The target was a ChrR-like cupin domain-containing protein from Alphaproteobacteria, possibly a single domain of the full protein. Its binding site lay across several β-strands and a loop near the N-terminus, where hydrophobic side chains were bordered by charged ones.

Target sequence: MTETYRFDDRTIAWKPFAGFEGLYYHLLSVDHDAQVVDMLMKFDPHAECVPHRHVGPTKTLVLQGEHSLYDPVPDHGPANTTRRASGFGANRGDETHIEGGGADGAIILLMMTARDGVVYEILGADGGVERRITLDDFQRGLEKQQRDGRTRQRVQQ

Starting binder, an 81-residue minibinder: GDEDEDIRDEAEEIAELFMDIMERNPDLALKIMLDLLENMGGGRVYLEAFLRILEEYLKRGNADNTEDIREVIEILREMLR

Modelled complex:
Amino acid sequence: MTETYRFDDRTIAWKPFAGFEGLYYHLLSVDHDAQVVDMLMKFDPHAECVPHRHVGPTKTLVLQGEHSLYDPVPDHGPANTTRRASGFGANRGDETHIEGGGADGAIILLMMTARDGVVYEILGADGGVERRITLDDFQRGLEKQQRDGRTRQRVQQ
Amino acid sequence: GDEDEDIRDEAEEIAELFMDIMERNPDLALKIMLDLLENMGGGRVYLEAFLRILEEYLKRGNADNTEDIREVIEILREMLR
């Protein structure tokens, strides 16, 4: 009898994460004054991101499926946290993990706060920072997403 | 107790999230809000928080989907009776 939200994502133009099988995103906003990025993410069943560190406060709302957090190591154990649709989590920043979808995947809403323009850091195999992802990176992504939407739909705004 | 305080803190943080997305994608924000309310069982703290978000957004006077927002406000008010 466990219900699962039926989040209708047919109006979302999902973009695949380059280099990550089964991960998709849709940017909602980038606010340089507030230092905040809002976006949707979609995980195919059992898809996982790479180890990363959220620099600032981050809020996650699960819209569909199950979203799990794992230790940020290559052979992680079971999930530290799993949230189903309507599940909400928040952290104060400086949190490092792997995120993944459950057996039915996941759709989540993310609000990420940057510090000094840095939103999150991708970690390498040694746990060191391999790349910093910035508000400028997200802004360029949003502008590309908007251009691609206009071309495909021939409609603006 | 502490459970009531945790619920209020969570509702306030969710409200902050929805204020951010209402500015740029109000139709999506509204749909997510309705889906979330259905799944949360209509806890009074969440209902009051969402009602305040929507009323504040209407006061700004720049909403393109004011009829849809007003319909959700009426749903929230009925749930709060």

The starting binder met this site with two helices. On the first, Glu10, Glu13 and Ile14 gathered around target Phe88, while Leu17, Phe18 and Ile21 together covered target Leu61, Leu109 and Met111. On the second, Ile32 lay against target Phe7 and Leu63. All structures here were predicted, and every binding outcome was computed from their interfaces rather than measured.

## Variant 1: position 39

Aspartate in place of binder Asn39 was predicted to impair binding. The asparagine, on the second helix, had rested against target Tyr5, whereas the aspartate only grazed Tyr5, Ala85 and Ser86. A charged group may suit this aromatic neighbour less well than a neutral amide.

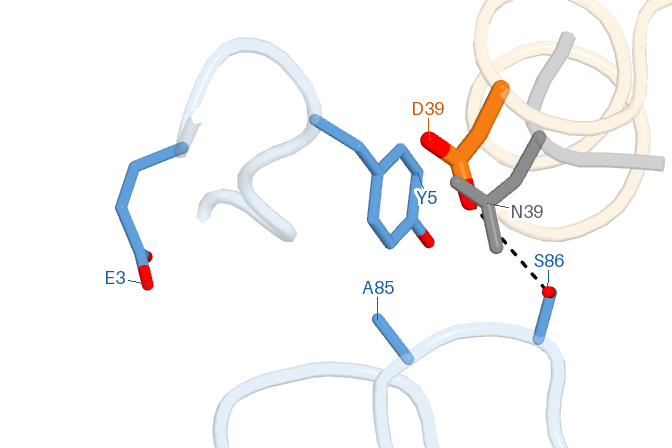
Aspartate in place of binder Asn39 near target Tyr5, Ala85 and Ser86, with the old side chain gray, the new one orange and target residues blue. The close-ups each come from a single predicted structure, whose polar contacts are dashed; a bond that most other predictions lack is treated as absent in the text.

## Variant 2: positions 21 and 35

With arginine in place of binder Ile21 and methionine in place of Asp35, predicted affinity was lower. Ile21 had lain against target Asp38 and Leu109, while Asp35 had only brushed Tyr5 and Phe7. The variant could not be placed reliably on the target, and the two effects could not be separated.

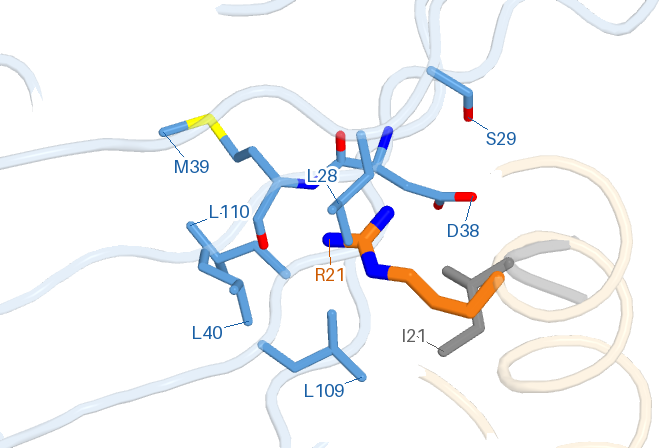
Arginine in place of binder Ile21, laid onto the earlier design's pose, near target Asp38, Leu40 and Leu109.

## Variant 3: positions 10 and 24

Asparagine in place of binder Glu10, together with glutamine in place of Arg24, ranked below the starting design. The original residues had touched target Phe88 and Ser29, respectively. Both replacements shortened a side chain and removed a charge, but the pose was uncertain and neither could be singled out.

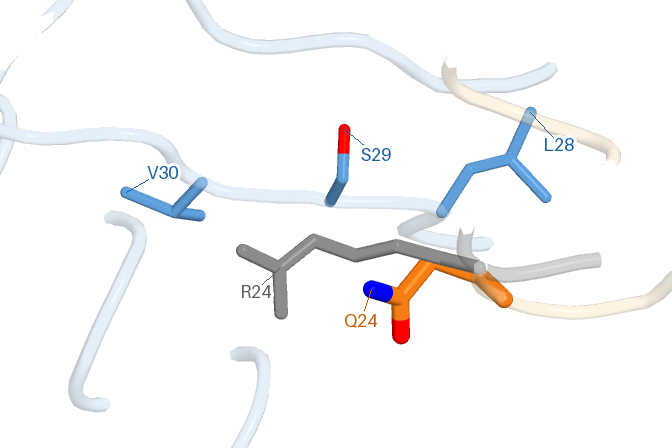
Glutamine in place of binder Arg24, near target Leu28, Ser29 and Val30.

## Variant 4: position 35

Glutamate in place of binder Asp35 was predicted to improve binding, and the variant became the current lead. Where aspartate had hardly reached the target's N-terminal loop, glutamate hydrogen-bonded to Tyr5 and lay against Phe7. The reach of one extra methylene apparently outweighed a close approach to the like charge of target Asp8.

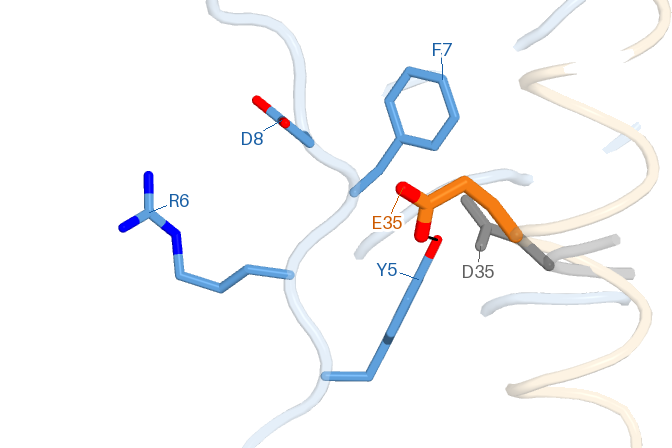
Glutamate in place of binder Asp35, beside target Tyr5, Phe7 and Asp8.

## Variant 5: position 20

Leucine in place of binder Asp20 scored far below the current lead. The aspartate, on the first helix, had touched target Met111 while sitting near the like-charged Asp38. Removing that repulsion might have seemed helpful, but no dependable pose emerged, suggesting that this partly charged surface did not suit a hydrophobic group.

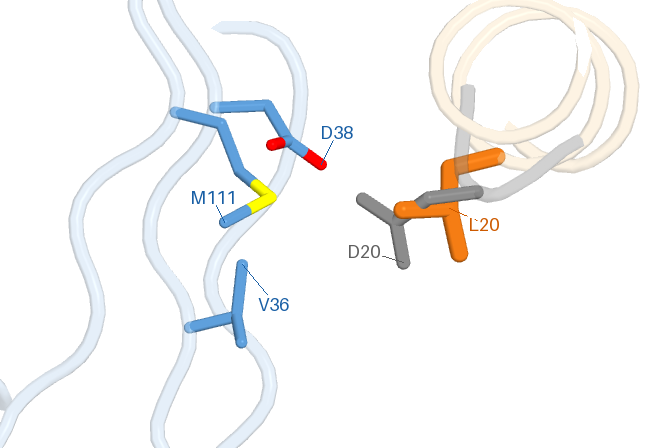
Leucine in place of binder Asp20, near target Val36, Asp38 and Met111.

## Variant 6: position 20

Predicted affinity was lower with serine in place of binder Asp20. Serine exchanged the like-charge pairing for a hydrogen bond to target Asp38, but no longer rested on Met111. The new bond apparently did not make up for the lost packing or charge.

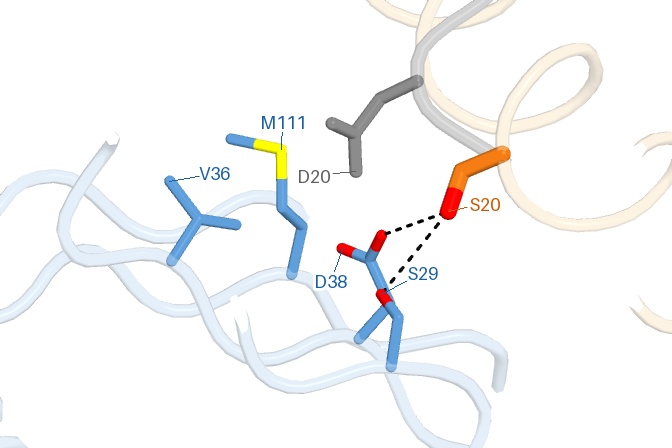
Serine in place of binder Asp20, near target Ser29, Asp38 and Met111.

## Variant 7: position 17

Methionine in place of binder Leu17 ranked lower than the current lead. It kept leucine's contacts with target Leu109 and Met111 and also reached Lys59 and Leu110. The wider contact did not explain the result, although a flexible methionine can cost more to hold in place.

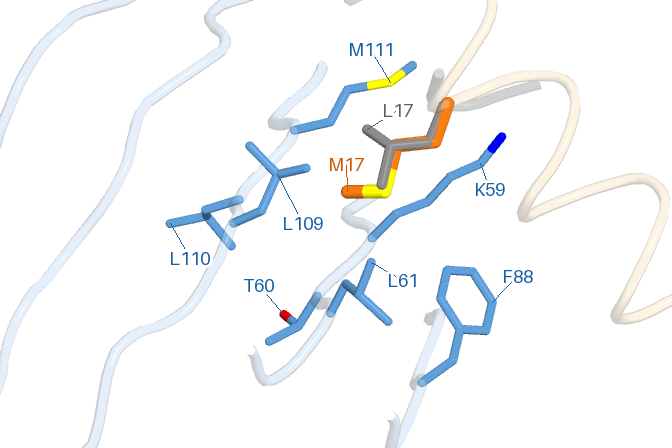
Methionine in place of binder Leu17, among target Lys59, Leu109, Leu110 and Met111.

## Variant 8: position 20

Isoleucine in place of binder Asp20 was predicted to impair binding greatly. As with leucine, the model gave no trustworthy arrangement of the complex. Both hydrophobic replacements had fared worse than serine, which suggested that the spot beside target Asp38 and Met111 preferred a polar side chain.

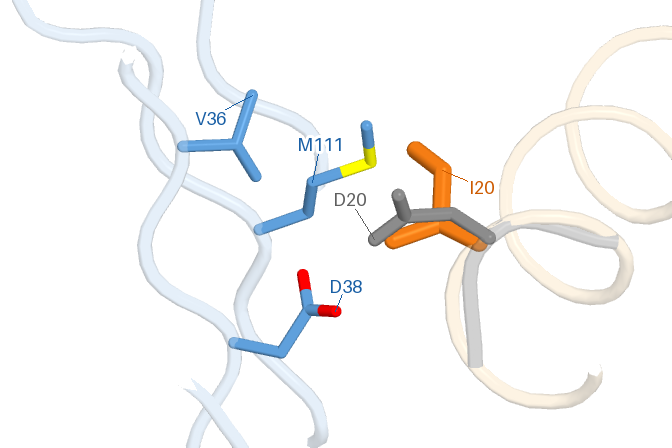
Isoleucine in place of binder Asp20, laid onto the earlier design's pose, near target Val36, Asp38 and Met111.

## Variant 9: position 21

A variant with leucine in place of binder Ile21 scored below the current lead. Leucine only skimmed target Asp38 and Leu109, where isoleucine had sat snugly. The lead's salt bridge from binder Glu13 to target Lys59 also disappeared, as did the hydrogen bond from binder Glu35 to target Tyr5. Moving the branch point may have unsettled both helices.

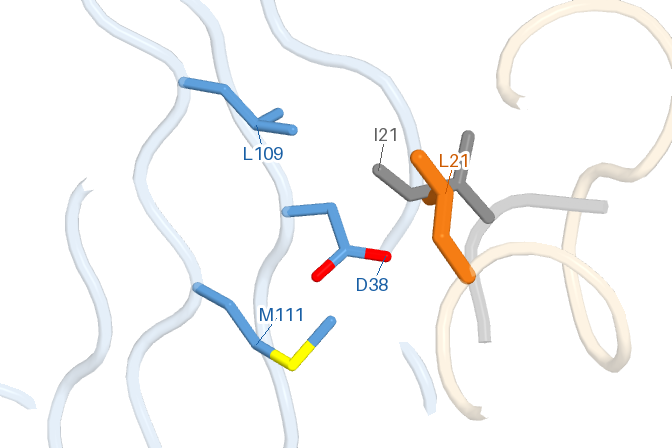
Leucine in place of binder Ile21, near target Asp38, Leu109 and Met111.

## Variant 10: position 32

With valine in place of binder Ile32, predicted affinity was much lower. Isoleucine had spanned target Phe7 and Leu63 from the second helix. Valine is one carbon smaller and may have underfilled that space in this lead, though the pose was too uncertain to tell.

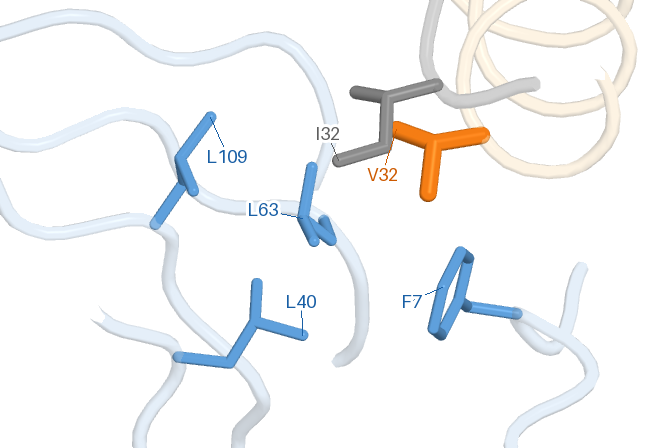
Valine in place of binder Ile32, near target Phe7, Leu40 and Leu63.

## Variant 11: position 32

Leucine in place of binder Ile32 ranked far lower than the current lead. It held on to target Phe7 but lost Leu63. Binder Ile14 gained contact with target Leu61, while the Glu13 bridge to target Lys59 and the Arg24 contact with target Asp31 were lost. Since leucine and isoleucine are the same size, shape seemed to matter here.

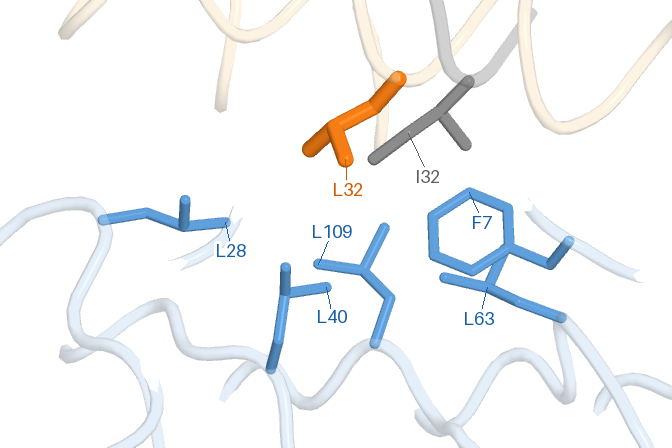
Leucine in place of binder Ile32, near target Phe7, Leu40 and Leu63.

## Variant 12: position 21

Tyrosine in place of binder Ile21 brought a large drop in predicted affinity. The complex was not modelled with confidence. The space that isoleucine occupied against target Asp38 and Leu109 may have been too confined for a ring, consistent with a close fit that even leucine had not reproduced.

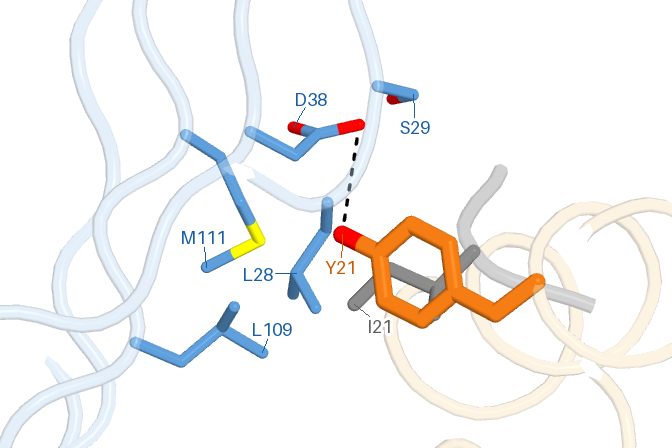
Tyrosine in place of binder Ile21, near target Leu28, Asp38 and Leu109.

## Variant 13: position 10

Aspartate in place of binder Glu10 was predicted to impair binding. It still touched target Phe88, but further along the helix, binder Glu13, Asp20 and Arg24 lost their contacts with target Lys59, Met111 and Asp31, respectively. The shorter side chain, which also favours helices less, may have altered how this helix sat.

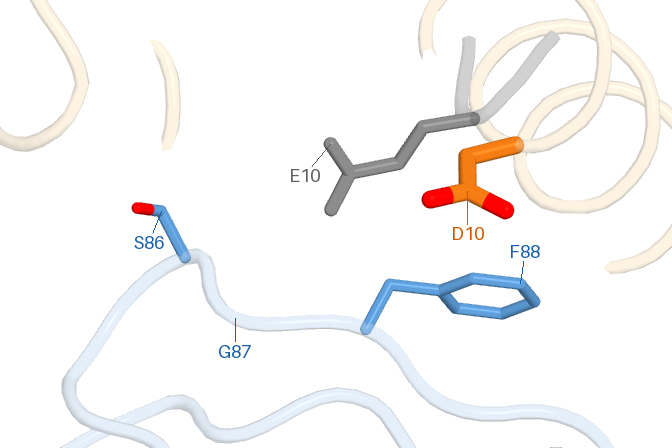
Aspartate in place of binder Glu10, beside target Ser86, Gly87 and Phe88.

## Variant 14: positions 14 and 32

Methionine in place of binder Ile14, combined with serine in place of Ile32, scored far below the current lead. The isoleucines had supplied hydrophobic contact with target Phe88 on one side and Phe7 and Leu63 on the other. A small polar serine would cover the latter pair poorly, but no reliable pose was found and either replacement could have contributed.

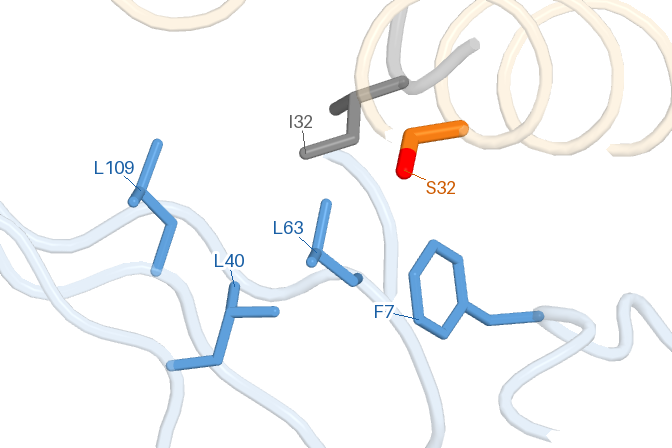
Serine in place of binder Ile32, near target Phe7, Leu40 and Leu63.

## Variant 15: position 36

Phenylalanine in place of binder Leu36 was predicted to improve binding greatly, making this variant the current lead. From the second helix, the ring met the same target residues as leucine had, Leu61, Leu63 and Ser86, and probably covered them more fully.

The first helix's contacts changed too. Binder Ile14 reached target Leu61, Arg24 reached target Val36, and Leu17 exchanged target Leu109 for Lys59. Binder Glu13 and Glu16 both lost their salt bridges to Lys59, so those bridges were apparently dispensable in this arrangement.

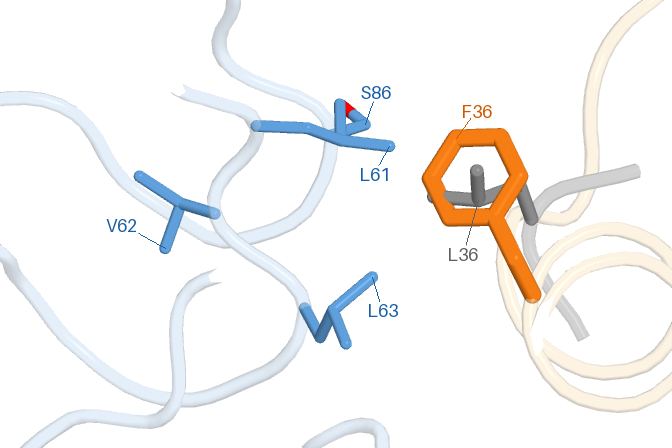
Phenylalanine in place of binder Leu36, against target Leu61, Leu63 and Ser86.

## Variant 16: positions 13 and 28

Glutamine in place of binder Glu13, together with serine in place of binder Leu28, ranked higher and was carried forward as the current lead. Glutamine stayed against target Phe88, while serine largely gave up the leucine's contact with the target's own Leu28. Binder Asp20 gained a salt bridge to target Lys59. Removing a competing negative charge may have encouraged that pairing, but neither replacement was tested alone.

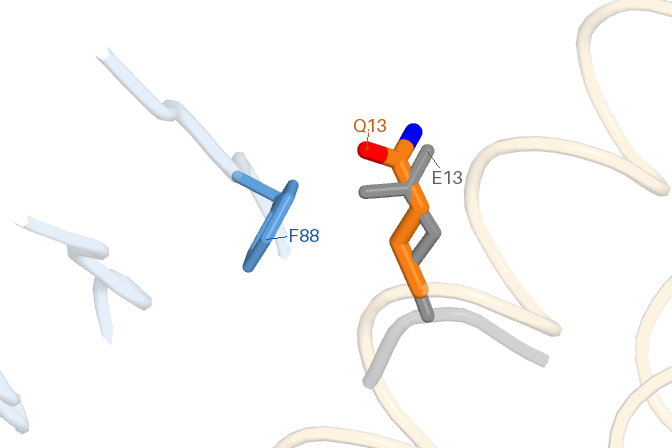
Glutamine in place of binder Glu13, beside target Phe88.

## Variant 17: position 32

Valine in place of binder Ile32, now on the updated lead, left predicted affinity essentially unchanged and was not kept. It retained target Phe7, Leu40 and Leu63, losing only target Leu28. The same replacement had been very costly earlier, so the intervening changes, possibly the neighbouring binder Phe36, seemed to have made a smaller side chain tolerable.

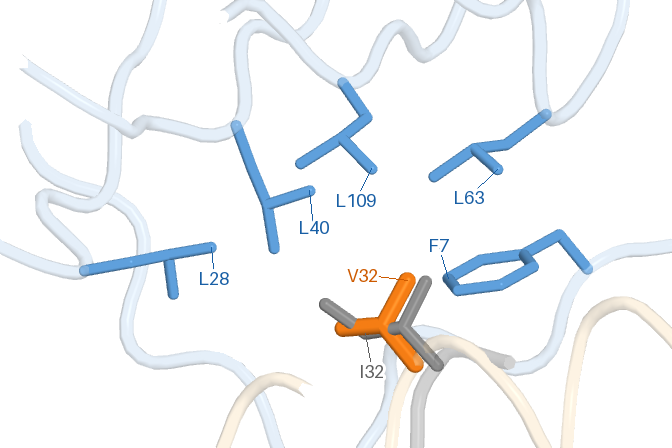
Valine in place of binder Ile32, among target Phe7, Leu28, Leu40 and Leu63.

## Variant 18: position 17

Phenylalanine in place of binder Leu17 scored about level with the current lead, which was retained. Leucine had touched target Lys59 and Met111, and the ring extended this to Leu61, Phe88 and Leu109. There was evidently room for it, but as with methionine, broader contact brought no predicted gain.

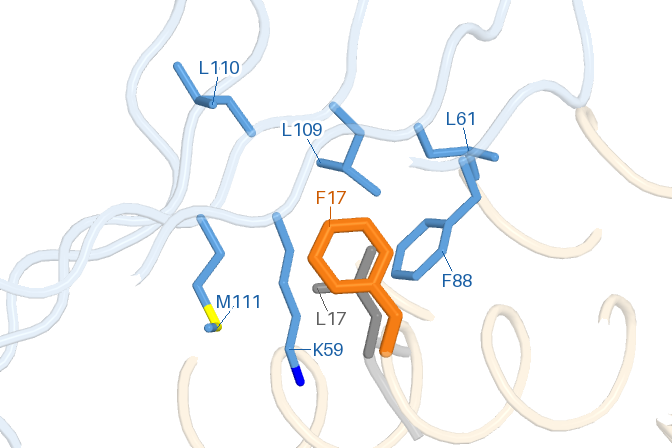
Phenylalanine in place of binder Leu17, among target Lys59, Leu61, Phe88, Leu109 and Met111.

## Variant 19: position 24

Predicted affinity was lower with serine in place of binder Arg24. Arginine had stretched along target Asp31 and Val36 and formed a salt bridge with Asp38, whereas serine scarcely reached Ser29. Binder Ile21 picked up target Leu28, but Leu17 and Asp20 both lost target Lys59. The long, positive side chain probably secured this end of the helix to the acidic patch.

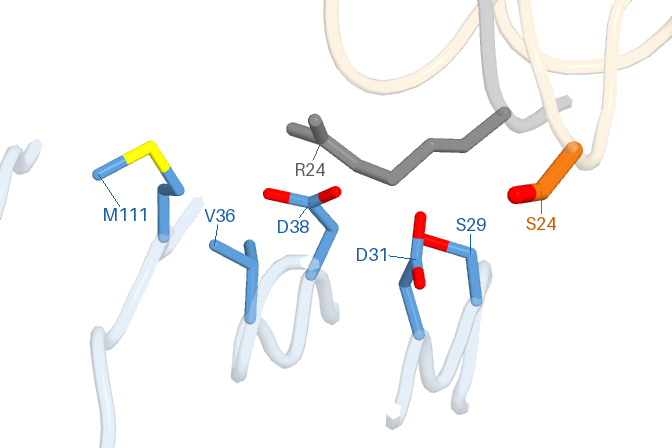
Serine in place of binder Arg24, near target Ser29, Asp31, Val36 and Asp38.

## The final design

Variant 16 was the best overall, ranking far above the starting design with a confidently predicted interface. It carried glutamine in place of Glu13, serine in place of Leu28, glutamate in place of Asp35 and phenylalanine in place of Leu36.

Final binder sequence: GDEDEDIRDEAEQIAELFMDIMERNPDSALKIMLEFLENMGGGRVYLEAFLRILEEYLKRGNADNTEDIREVIEILREMLR

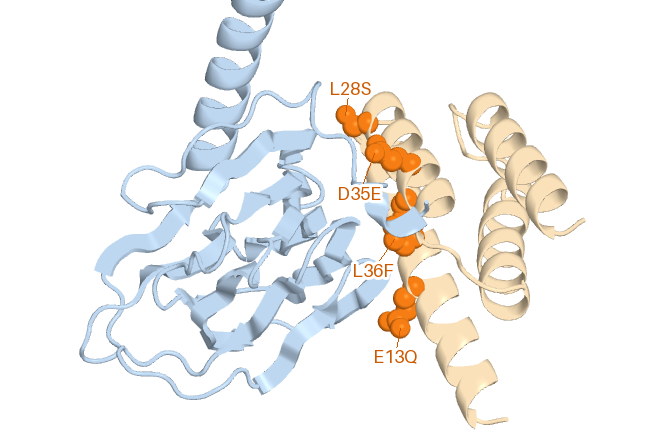
The final complex, with the target pale blue, the binder pale orange and side chains that differ from the start as orange spheres.

## What this target wanted from a binder

The predictions favoured a closely fitted hydrophobic core. Phenylalanine at binder position 36, over target Leu61 and Leu63, gave the only large gain. Position 21 preferred isoleucine against target Leu109. Position 32 suited a β-branched hydrophobic residue facing target Phe7 and Leu63, with isoleucine the safer choice and valine tolerated only in the later lead. Position 17 accepted leucine or phenylalanine, and Ile14 and Phe18 completed the cover over target Leu61.

Around this core, the predictions favoured polar side chains with the right reach and charge. These were binder Glu10 against target Phe88 and its backbone, Asp20 paired with target Lys59, Arg24 paired with target Asp38, and Glu35 reaching target Phe7 and the backbone of Asp8. Binder Gln13 and Ser28 were supported only as a pair.

The modelled results argued against leucine, isoleucine or serine at binder position 20, leucine or tyrosine at 21, leucine at 32 and methionine at 17. Shortening Glu10 or Arg24, or placing aspartate at 39, was also disfavoured. Touching more target residues or removing a like-charge pairing was not in itself enough to raise predicted affinity.